# Shaping a nanobody against a bacterial thioredoxin

A leucine on a loop is the landmark of this site on thioredoxin from a Candidatus Saccharibacteria bacterium. Nearby lie a helix rich in charged side chains and a strand that mixes aliphatic residues with glutamates.

Target sequence: MKLVILYRPLSEHGSKTEEFMREYRRIYPESKIEVIEIDTREGMAMASLYDVVQYPAILALRTDGSVADIWQGDNFPLMQEVLATTRT

Starting nanobody: QVKLQESGGGLVQPGGSLRLSCASSVPVSSLNAMGWYRQAPGKQRELVAGIKSSGSTTYADSVKGRFTISRDDAKNTVFLQMNSLTTEDTAVYYCNAILIPNYILDDYWGQGTQVTVSS

Computed backbone of the complex, before any changes:
Amino acid sequence: MKLVILYRPLSEHGSKTEEFMREYRRIYPESKIEVIEIDTREGMAMASLYDVVQYPAILALRTDGSVADIWQGDNFPLMQEVLATTRT
Amino acid sequence: QVKLQESGGGLVQPGGSLRLSCASSVPVSSLNAMGWYRQAPGKQRELVAGIKSSGSTTYADSVKGRFTISRDDAKNTVFLQMNSLTTEDTAVYYCNAILIPNYILDDYWGQGTQVTVSS
């Protein structure tokens, strides 16, 4: 299971996203979160592939690339909720 | 490791101007983004202005038309020109840099520089 965050640095949601990731790493230092900037070829391709229409977005992806869960928009999930998804 | 050093803060009268500088220990062109945040007493830190490696800029609505972010790649420095200052601009201003090597976000902060707008 892999977590991927799609976000835009220096945006209205940028600081909140960075704070969420910082706190997540502090609480769960063994967990890995990958970050992709939206305004790149890869970020736009991922948003299209997974039908992401609001930012920031957190994608929980299985090793085969299928979606386990998606959270998008201003409603950040609880960190326990994200961790529970990655441990299953 | 990126080190950031702010300078240029101080006391200024309303309507005055200040220019903040943030020197980077690495080429600013190698960073994904650099910017300025500010925090007034009792308030949350807020984005003021930012500049991406592409040269693209972003401004908070409260500073549009008054503040200009720019960068000098030869000096490894980002500048914030602040004009038409009001007492609402009084805060500690922090330089921030964002680097995303291999999908891992690293963010770096300066120690902050005080800007006080007072008559």

All structures and effects on binding described here come from a prediction model, and none has been measured at the bench. Numbering runs sequentially along each chain, without an antibody scheme.

At the start, the nanobody's Ala33 and Leu47 rest against that loop residue, target Leu10. CDR3 lays Ile100 and Tyr103 along the strand and reaches the helix with Leu105 and Asp107. Each variant is made from the best design so far, the parent, and substitutions are always in the nanobody.

## 1. Met34Leu/Leu105Phe

Met34Leu/Leu105Phe outperforms the starting design in silico and becomes the parent. Leu105 lies against target Tyr7, Glu18 and Val35; the phenylalanine gives up Tyr7 but adds Met21, Arg22 and Arg25 on the target helix. A broad ring plausibly suits the methionine and the aliphatic stems of the charged residues. Position 34 in CDR1 only grazes target Leu10 either way, though its share cannot be separated.

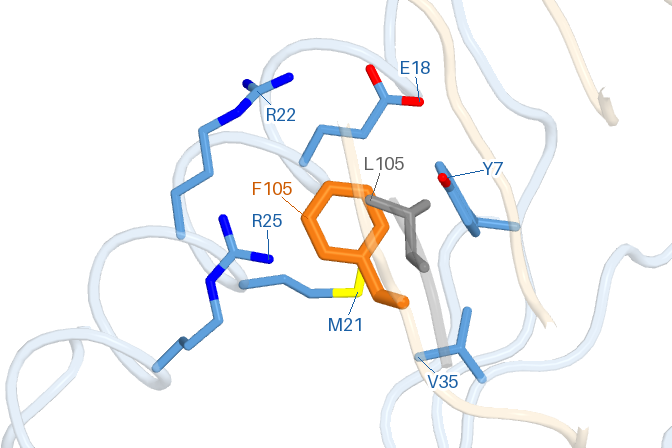
Leu105Phe, with the old side chain in gray, the new one in orange and target residues, including Glu18, Met21, Arg22 and Val35, in blue. Each close-up shows one of several predicted models, with close polar atoms joined by dashes; only those that persist from model to model count as bonds in the text.

## 2. Ile100Asp

Ile100Asp underperforms the parent in silico by a wide margin. The isoleucine covers target Val35, whereas the aspartate variant cannot be placed reliably on the target. The likely cost is a carboxylate brought against a nonpolar side chain, with target Glu37 nearby.

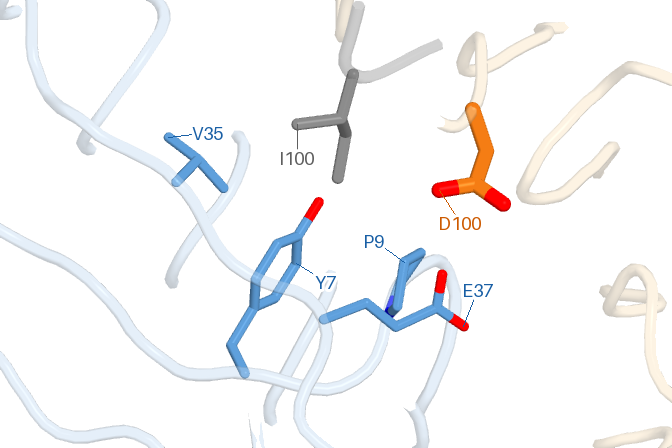
Ile100Asp laid onto the parent's pose, beside target Tyr7, Pro9, Val35 and Glu37.

## 3. Ile104Arg/Asp107Pro

With Ile104Arg/Asp107Pro, the design underperforms in silico. Asp107 forms salt bridges with target Arg22 and Arg25, and proline offers no lasting contact in their place. Position 104 stays peripheral, brushing target Arg25 instead of Ile33. Lost charge pairing, a constrained CDR3 backbone or the added positive charge could each contribute.

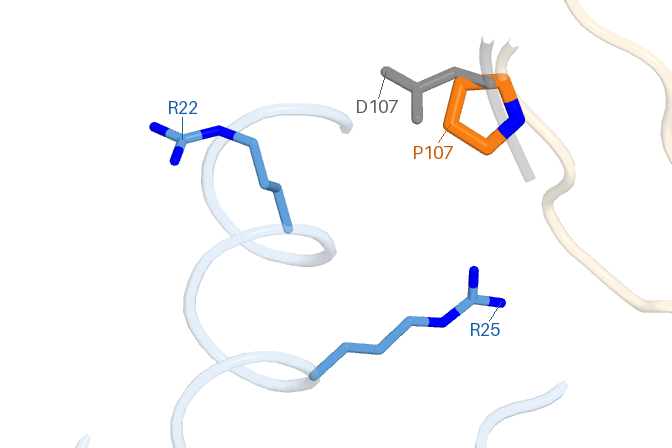
Asp107Pro with target Arg22 and Arg25.

## 4. Ile98Val/Asp107Leu

Ile98Val/Asp107Leu runs about level with the parent in silico and is not kept. In CDR3, Ile98 sits against target Pro9, Leu10 and Glu18, while the shorter valine only skims Tyr7 and Glu18. Leu107 trades the salt bridges for packing against target Glu18. Those bridges therefore seem dispensable, perhaps because the new packing compensates.

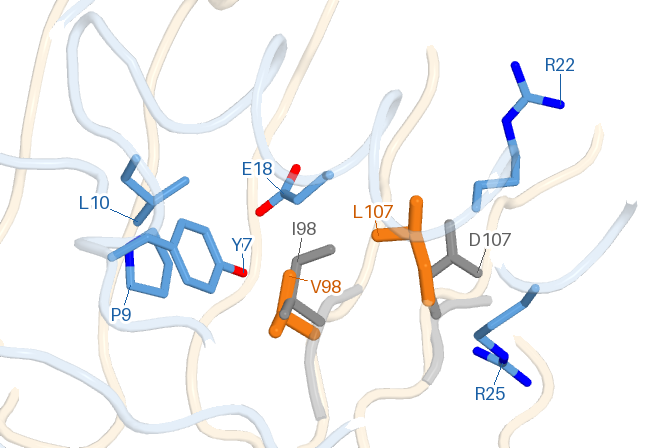
Ile98Val/Asp107Leu among target Pro9, Leu10, Glu18, Arg22 and Arg25.

## 5. Ile98Asp/Ile104Leu

In silico, Ile98Asp/Ile104Leu underperforms severely, and no dependable binding mode emerges. Since Ile104 hardly meets the target, suspicion falls on position 98, where a negative charge would face nonpolar target Pro9 and Leu10 and acidic Glu18.

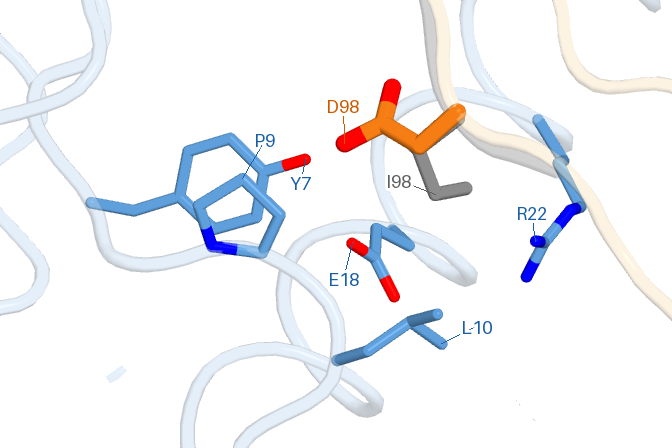
Ile98Asp superposed on the parent's pose, near target Pro9, Leu10 and Glu18.

## 6. Gly35Arg/Gly50Asn/Thr58Ser/Tyr103Leu

The combination Gly35Arg/Gly50Asn/Thr58Ser/Tyr103Leu greatly underperforms in silico, leaving the complex uncertain. In the parent, both glycines lie at the edge of target Leu10, Thr58 meets target Ser11, and Tyr103 spreads over target Glu34, Ile36 and Glu42. Side chains replacing the glycines may crowd the loop, and leucine may fit the acidic strand poorly, but no single substitution can be blamed.

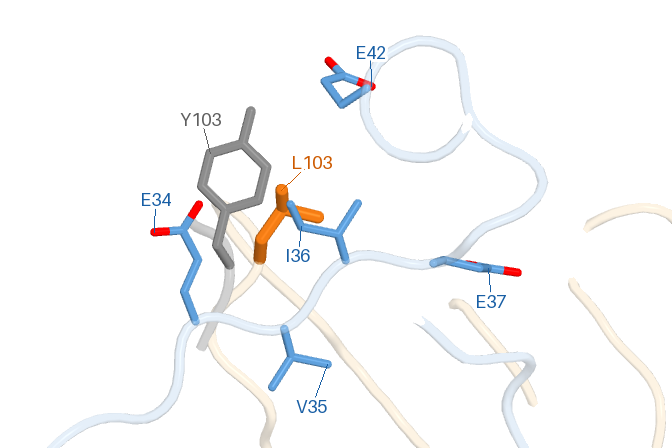
Tyr103Leu laid onto the parent's pose, with target Glu34, Val35, Ile36 and Glu42.

## 7. Lys52Tyr/Tyr103Arg

Lys52Tyr/Tyr103Arg outperforms the parent in silico, and both substitutions carry forward. In CDR2, Lys52 pairs with target Asp39 but sits near the like charge of target Arg8. Tyrosine instead lies against target Arg8, Pro9 and Leu10 and hydrogen bonds to the Pro9 backbone.

Arg103 preserves the packing on target Glu34 and Ile36 and the main-chain hydrogen bond with Val35. It also forms salt bridges to target Glu34 and Glu42, despite approaching Lys2. Both changes look chemically favorable, and either may drive the gain.

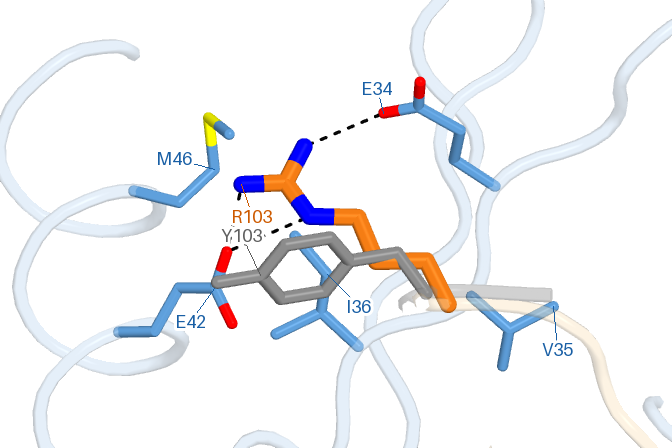
Tyr103Arg with target Glu34, Val35, Ile36, Glu42 and Met46.

## 8. Leu34Arg/Asp107Arg

The Leu34Arg/Asp107Arg variant underperforms in silico. Reversing the charge at 107 turns a repulsion from target Glu18 into a salt bridge, but forfeits the bridge to target Arg22. Arg34 still only grazes target Leu10. That position usually points into a nanobody's core, so a buried charge may be the real penalty.

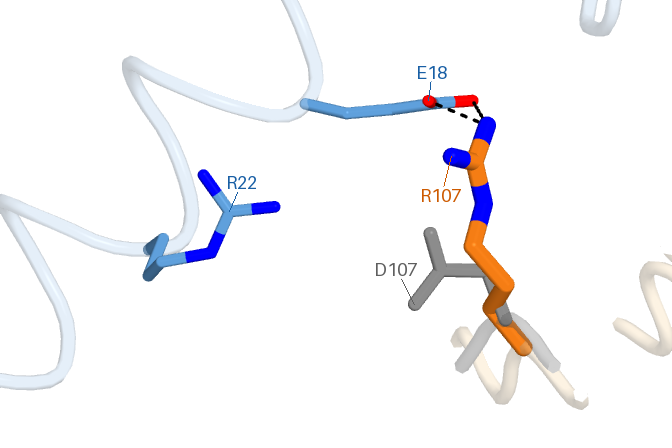
Asp107Arg with target Glu18 and Arg22.

## 9. Ala33Leu/Phe105Glu

Ala33Leu/Phe105Glu underperforms heavily in silico, with no trustworthy placement. Glutamate removes the ring that covers target Met21 and Val35 and would bring a like charge toward target Glu18. In CDR1, leucine may also be too large for the space where Ala33 meets target Leu10.

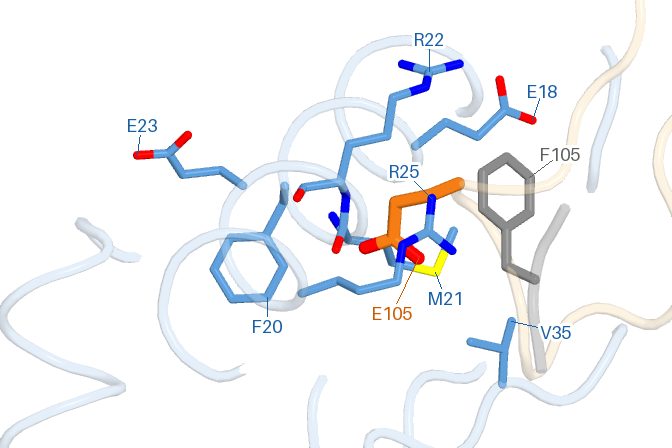
Phe105Glu superposed on the parent's pose, near target Glu18, Met21, Arg22, Arg25 and Val35.

## 10. Ile98Tyr

On its own, Ile98Tyr outperforms the parent in silico and is adopted. In this parent the isoleucine rests only on target Pro9. Tyrosine spans target Pro9, Leu10 and Glu37 and hydrogen bonds to that glutamate. A ring with a polar tip appears well matched to this spot, where the nonpolar loop residues meet the acidic strand.

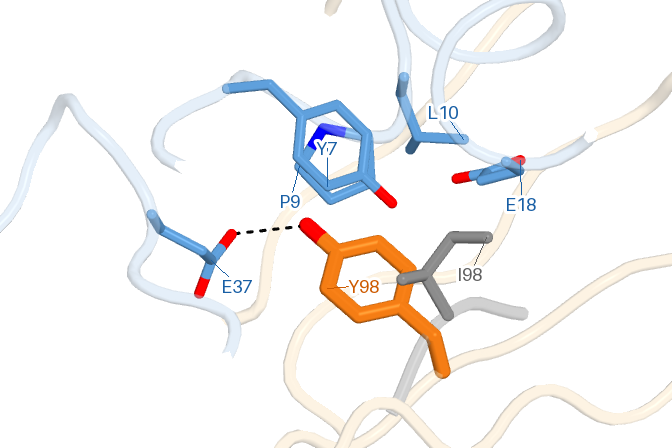
Ile98Tyr with target Tyr7, Pro9, Leu10, Glu18 and Glu37.

## 11. Thr58Ile/Asn96Arg

Thr58Ile/Asn96Arg underperforms the new parent in silico. Both original residues just skim target Leu10; Ile58 in CDR2 now packs against it, and Arg96 in CDR3 pairs with target Glu18. However, Tyr98 loses its packing and hydrogen bond with target Glu37, which may outweigh those additions.

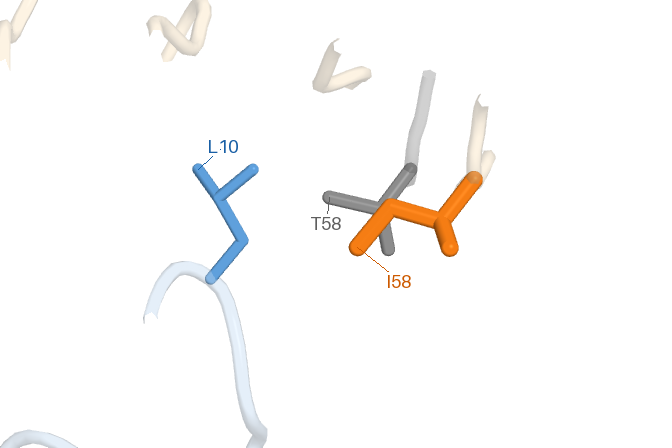
Thr58Ile beside target Leu10.

## 12. Tyr52Val/Thr58Ile

Carrying Tyr52Val/Thr58Ile, the nanobody underperforms sharply in silico and cannot be positioned with confidence. Tyr52 lies on target Leu10 and hydrogen bonds to its backbone, and valine has neither the reach nor the hydroxyl. Ile58 still allows a defined complex in variant 11, so losing the tyrosine is the likelier cause.

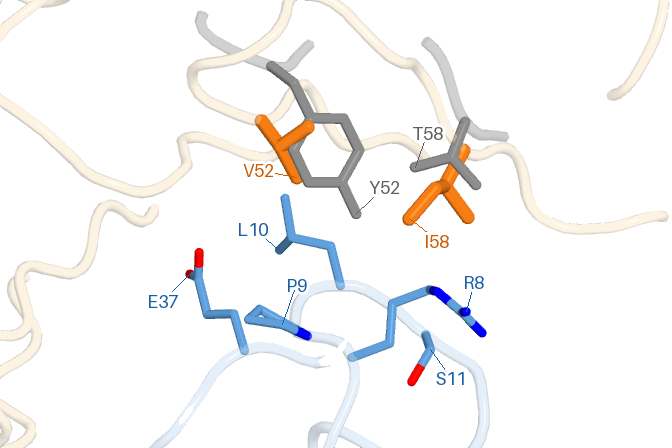
Tyr52Val/Thr58Ile with target Arg8, Pro9, Leu10 and Ser11.

## 13. Leu34Met/Tyr98Ile

The double reversion Leu34Met/Tyr98Ile underperforms in silico. Isoleucine keeps target Pro9 but lets go of Leu10 and Glu37, while position 34 remains marginal. This mirrors variant 10 and supports the value of Tyr98.

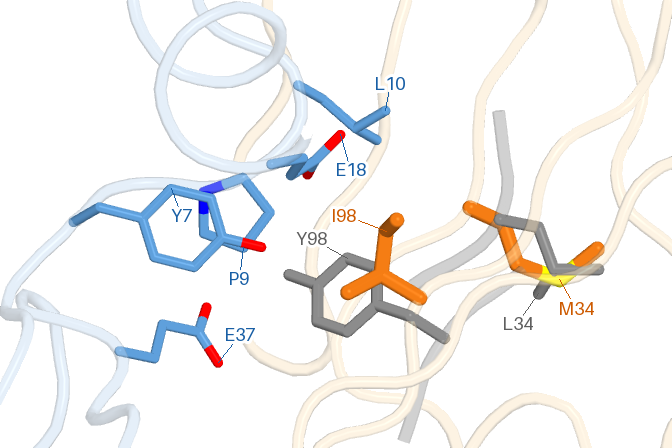
Tyr98Ile and Leu34Met with target Pro9, Leu10 and Glu37.

## 14. Tyr98Arg/Arg103Leu

Tyr98Arg/Arg103Leu drastically underperforms in silico, giving no reliable complex. The ring over target Pro9 and Leu10 is gone, as is the charge that pairs with target Glu34. Arg98 could in principle pair with target Glu37, but any such benefit seems insufficient.

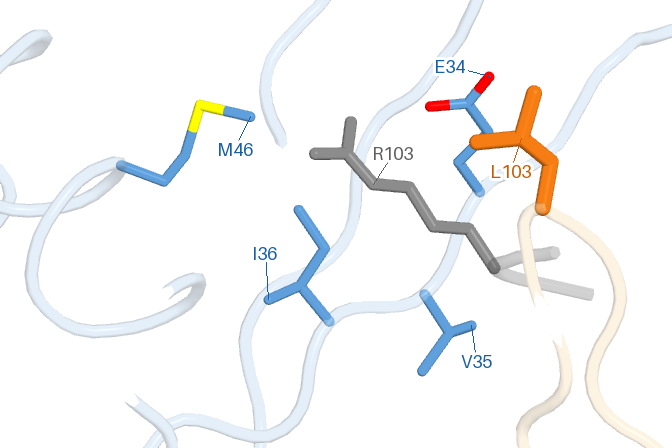
Arg103Leu laid onto the parent's pose, beside target Glu34, Val35, Ile36 and Met46.

## 15. Gly50Tyr/Arg103Leu

Gly50Tyr/Arg103Leu also underperforms by a large margin in silico, and its placement is doubtful. Leucine cannot form the salt bridge to target Glu34, and a tyrosine at 50 in CDR2 may collide with target Leu10. Every variant with Leu103 fares badly, though always in company with other substitutions.

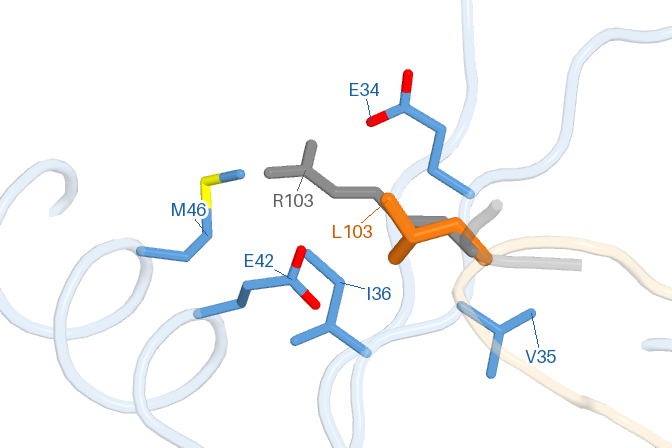
Arg103Leu with target Glu34, Val35, Ile36 and Glu42.

## 16. Val28Ile/Leu31Phe/Leu34Met/Pro101Val

Val28Ile/Leu31Phe/Leu34Met/Pro101Val outperforms the parent in silico and replaces it. Positions 28 and 31 in CDR1 and 101 in CDR3 make no persistent target contact before or after, and 34 still only brushes target Leu10. Elsewhere, Thr58 settles onto that leucine as framework Tyr37 leaves it. The contacts do not explain the gain; altered loop conformation is one possibility.

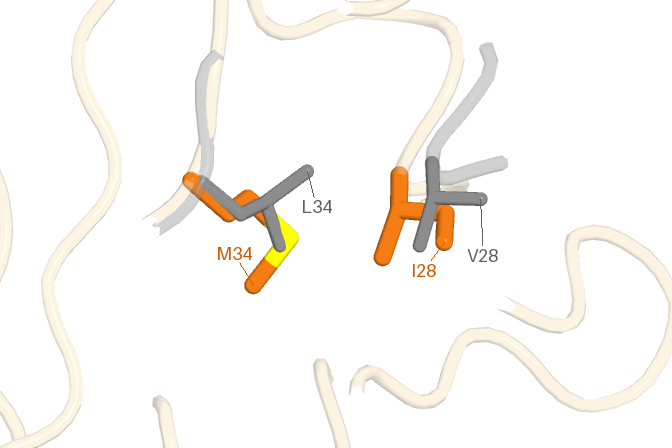
Leu34Met and Val28Ile, with no target residue near enough to draw.

## 17. Asp107Tyr

Asp107Tyr alone underperforms the parent severely in silico. Here the aspartate merely sits near the like charge of target Glu18, and tyrosine makes only glancing contact with target Glu18 and Arg22. These contacts do not account for so large a loss, particularly as leucine is tolerated in variant 4.

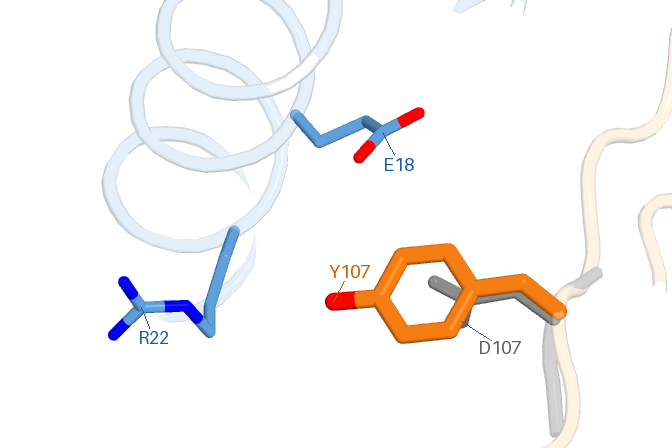
Asp107Tyr with target Glu18 and Arg22.

## The resulting design and what the target favors

The best design overall is variant 16, which far outperforms the start in silico and has a confidently predicted interface. It carries Val28Ile/Leu31Phe/Lys52Tyr/Ile98Tyr/Pro101Val/Tyr103Arg/Leu105Phe, with Met34 restored.

Final sequence: QVKLQESGGGLVQPGGSLRLSCASSVPISSFNAMGWYRQAPGKQRELVAGIYSSGSTTYADSVKGRFTISRDDAKNTVFLQMNSLTTEDTAVYYCNAYLIVNRIFDDYWGQGTQVTVSS

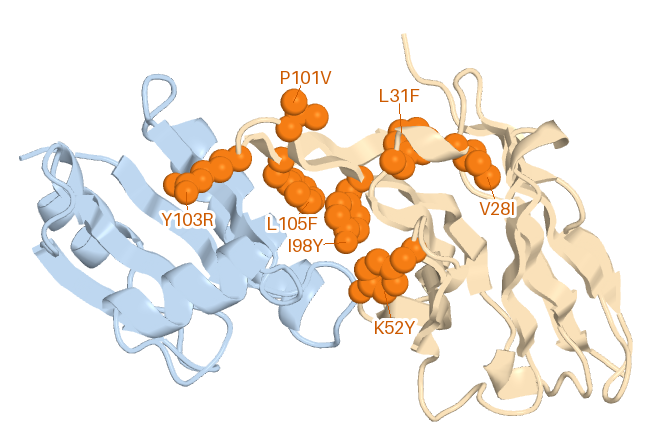
The final complex, with the target in pale blue, the nanobody in pale orange and side chains that differ from the start as orange spheres.

The predictions favor a binder that surrounds target Leu10, here with Ala33, Leu47, Tyr52, Thr58 and Tyr98. Tyrosine at 98, which also hydrogen bonds to target Glu37, is the best isolated gain. Along the strand they favor a hydrophobic residue at 100 over target Val35, and an arginine at 103 that keeps the backbone pairing while reaching target Glu34 and Glu42. Against the helix, they favor phenylalanine at 105 on target Met21.

They disfavor acidic side chains at 98, 100 and 105, leucine at 103, valine at 52, added bulk at 33, 35 and 50, and tyrosine at 107, although only Ile100Asp and Asp107Tyr are tested alone. A new salt bridge to target Glu18 accompanies no predicted gain, so preserving the aromatic and aliphatic packing looks like the better priority.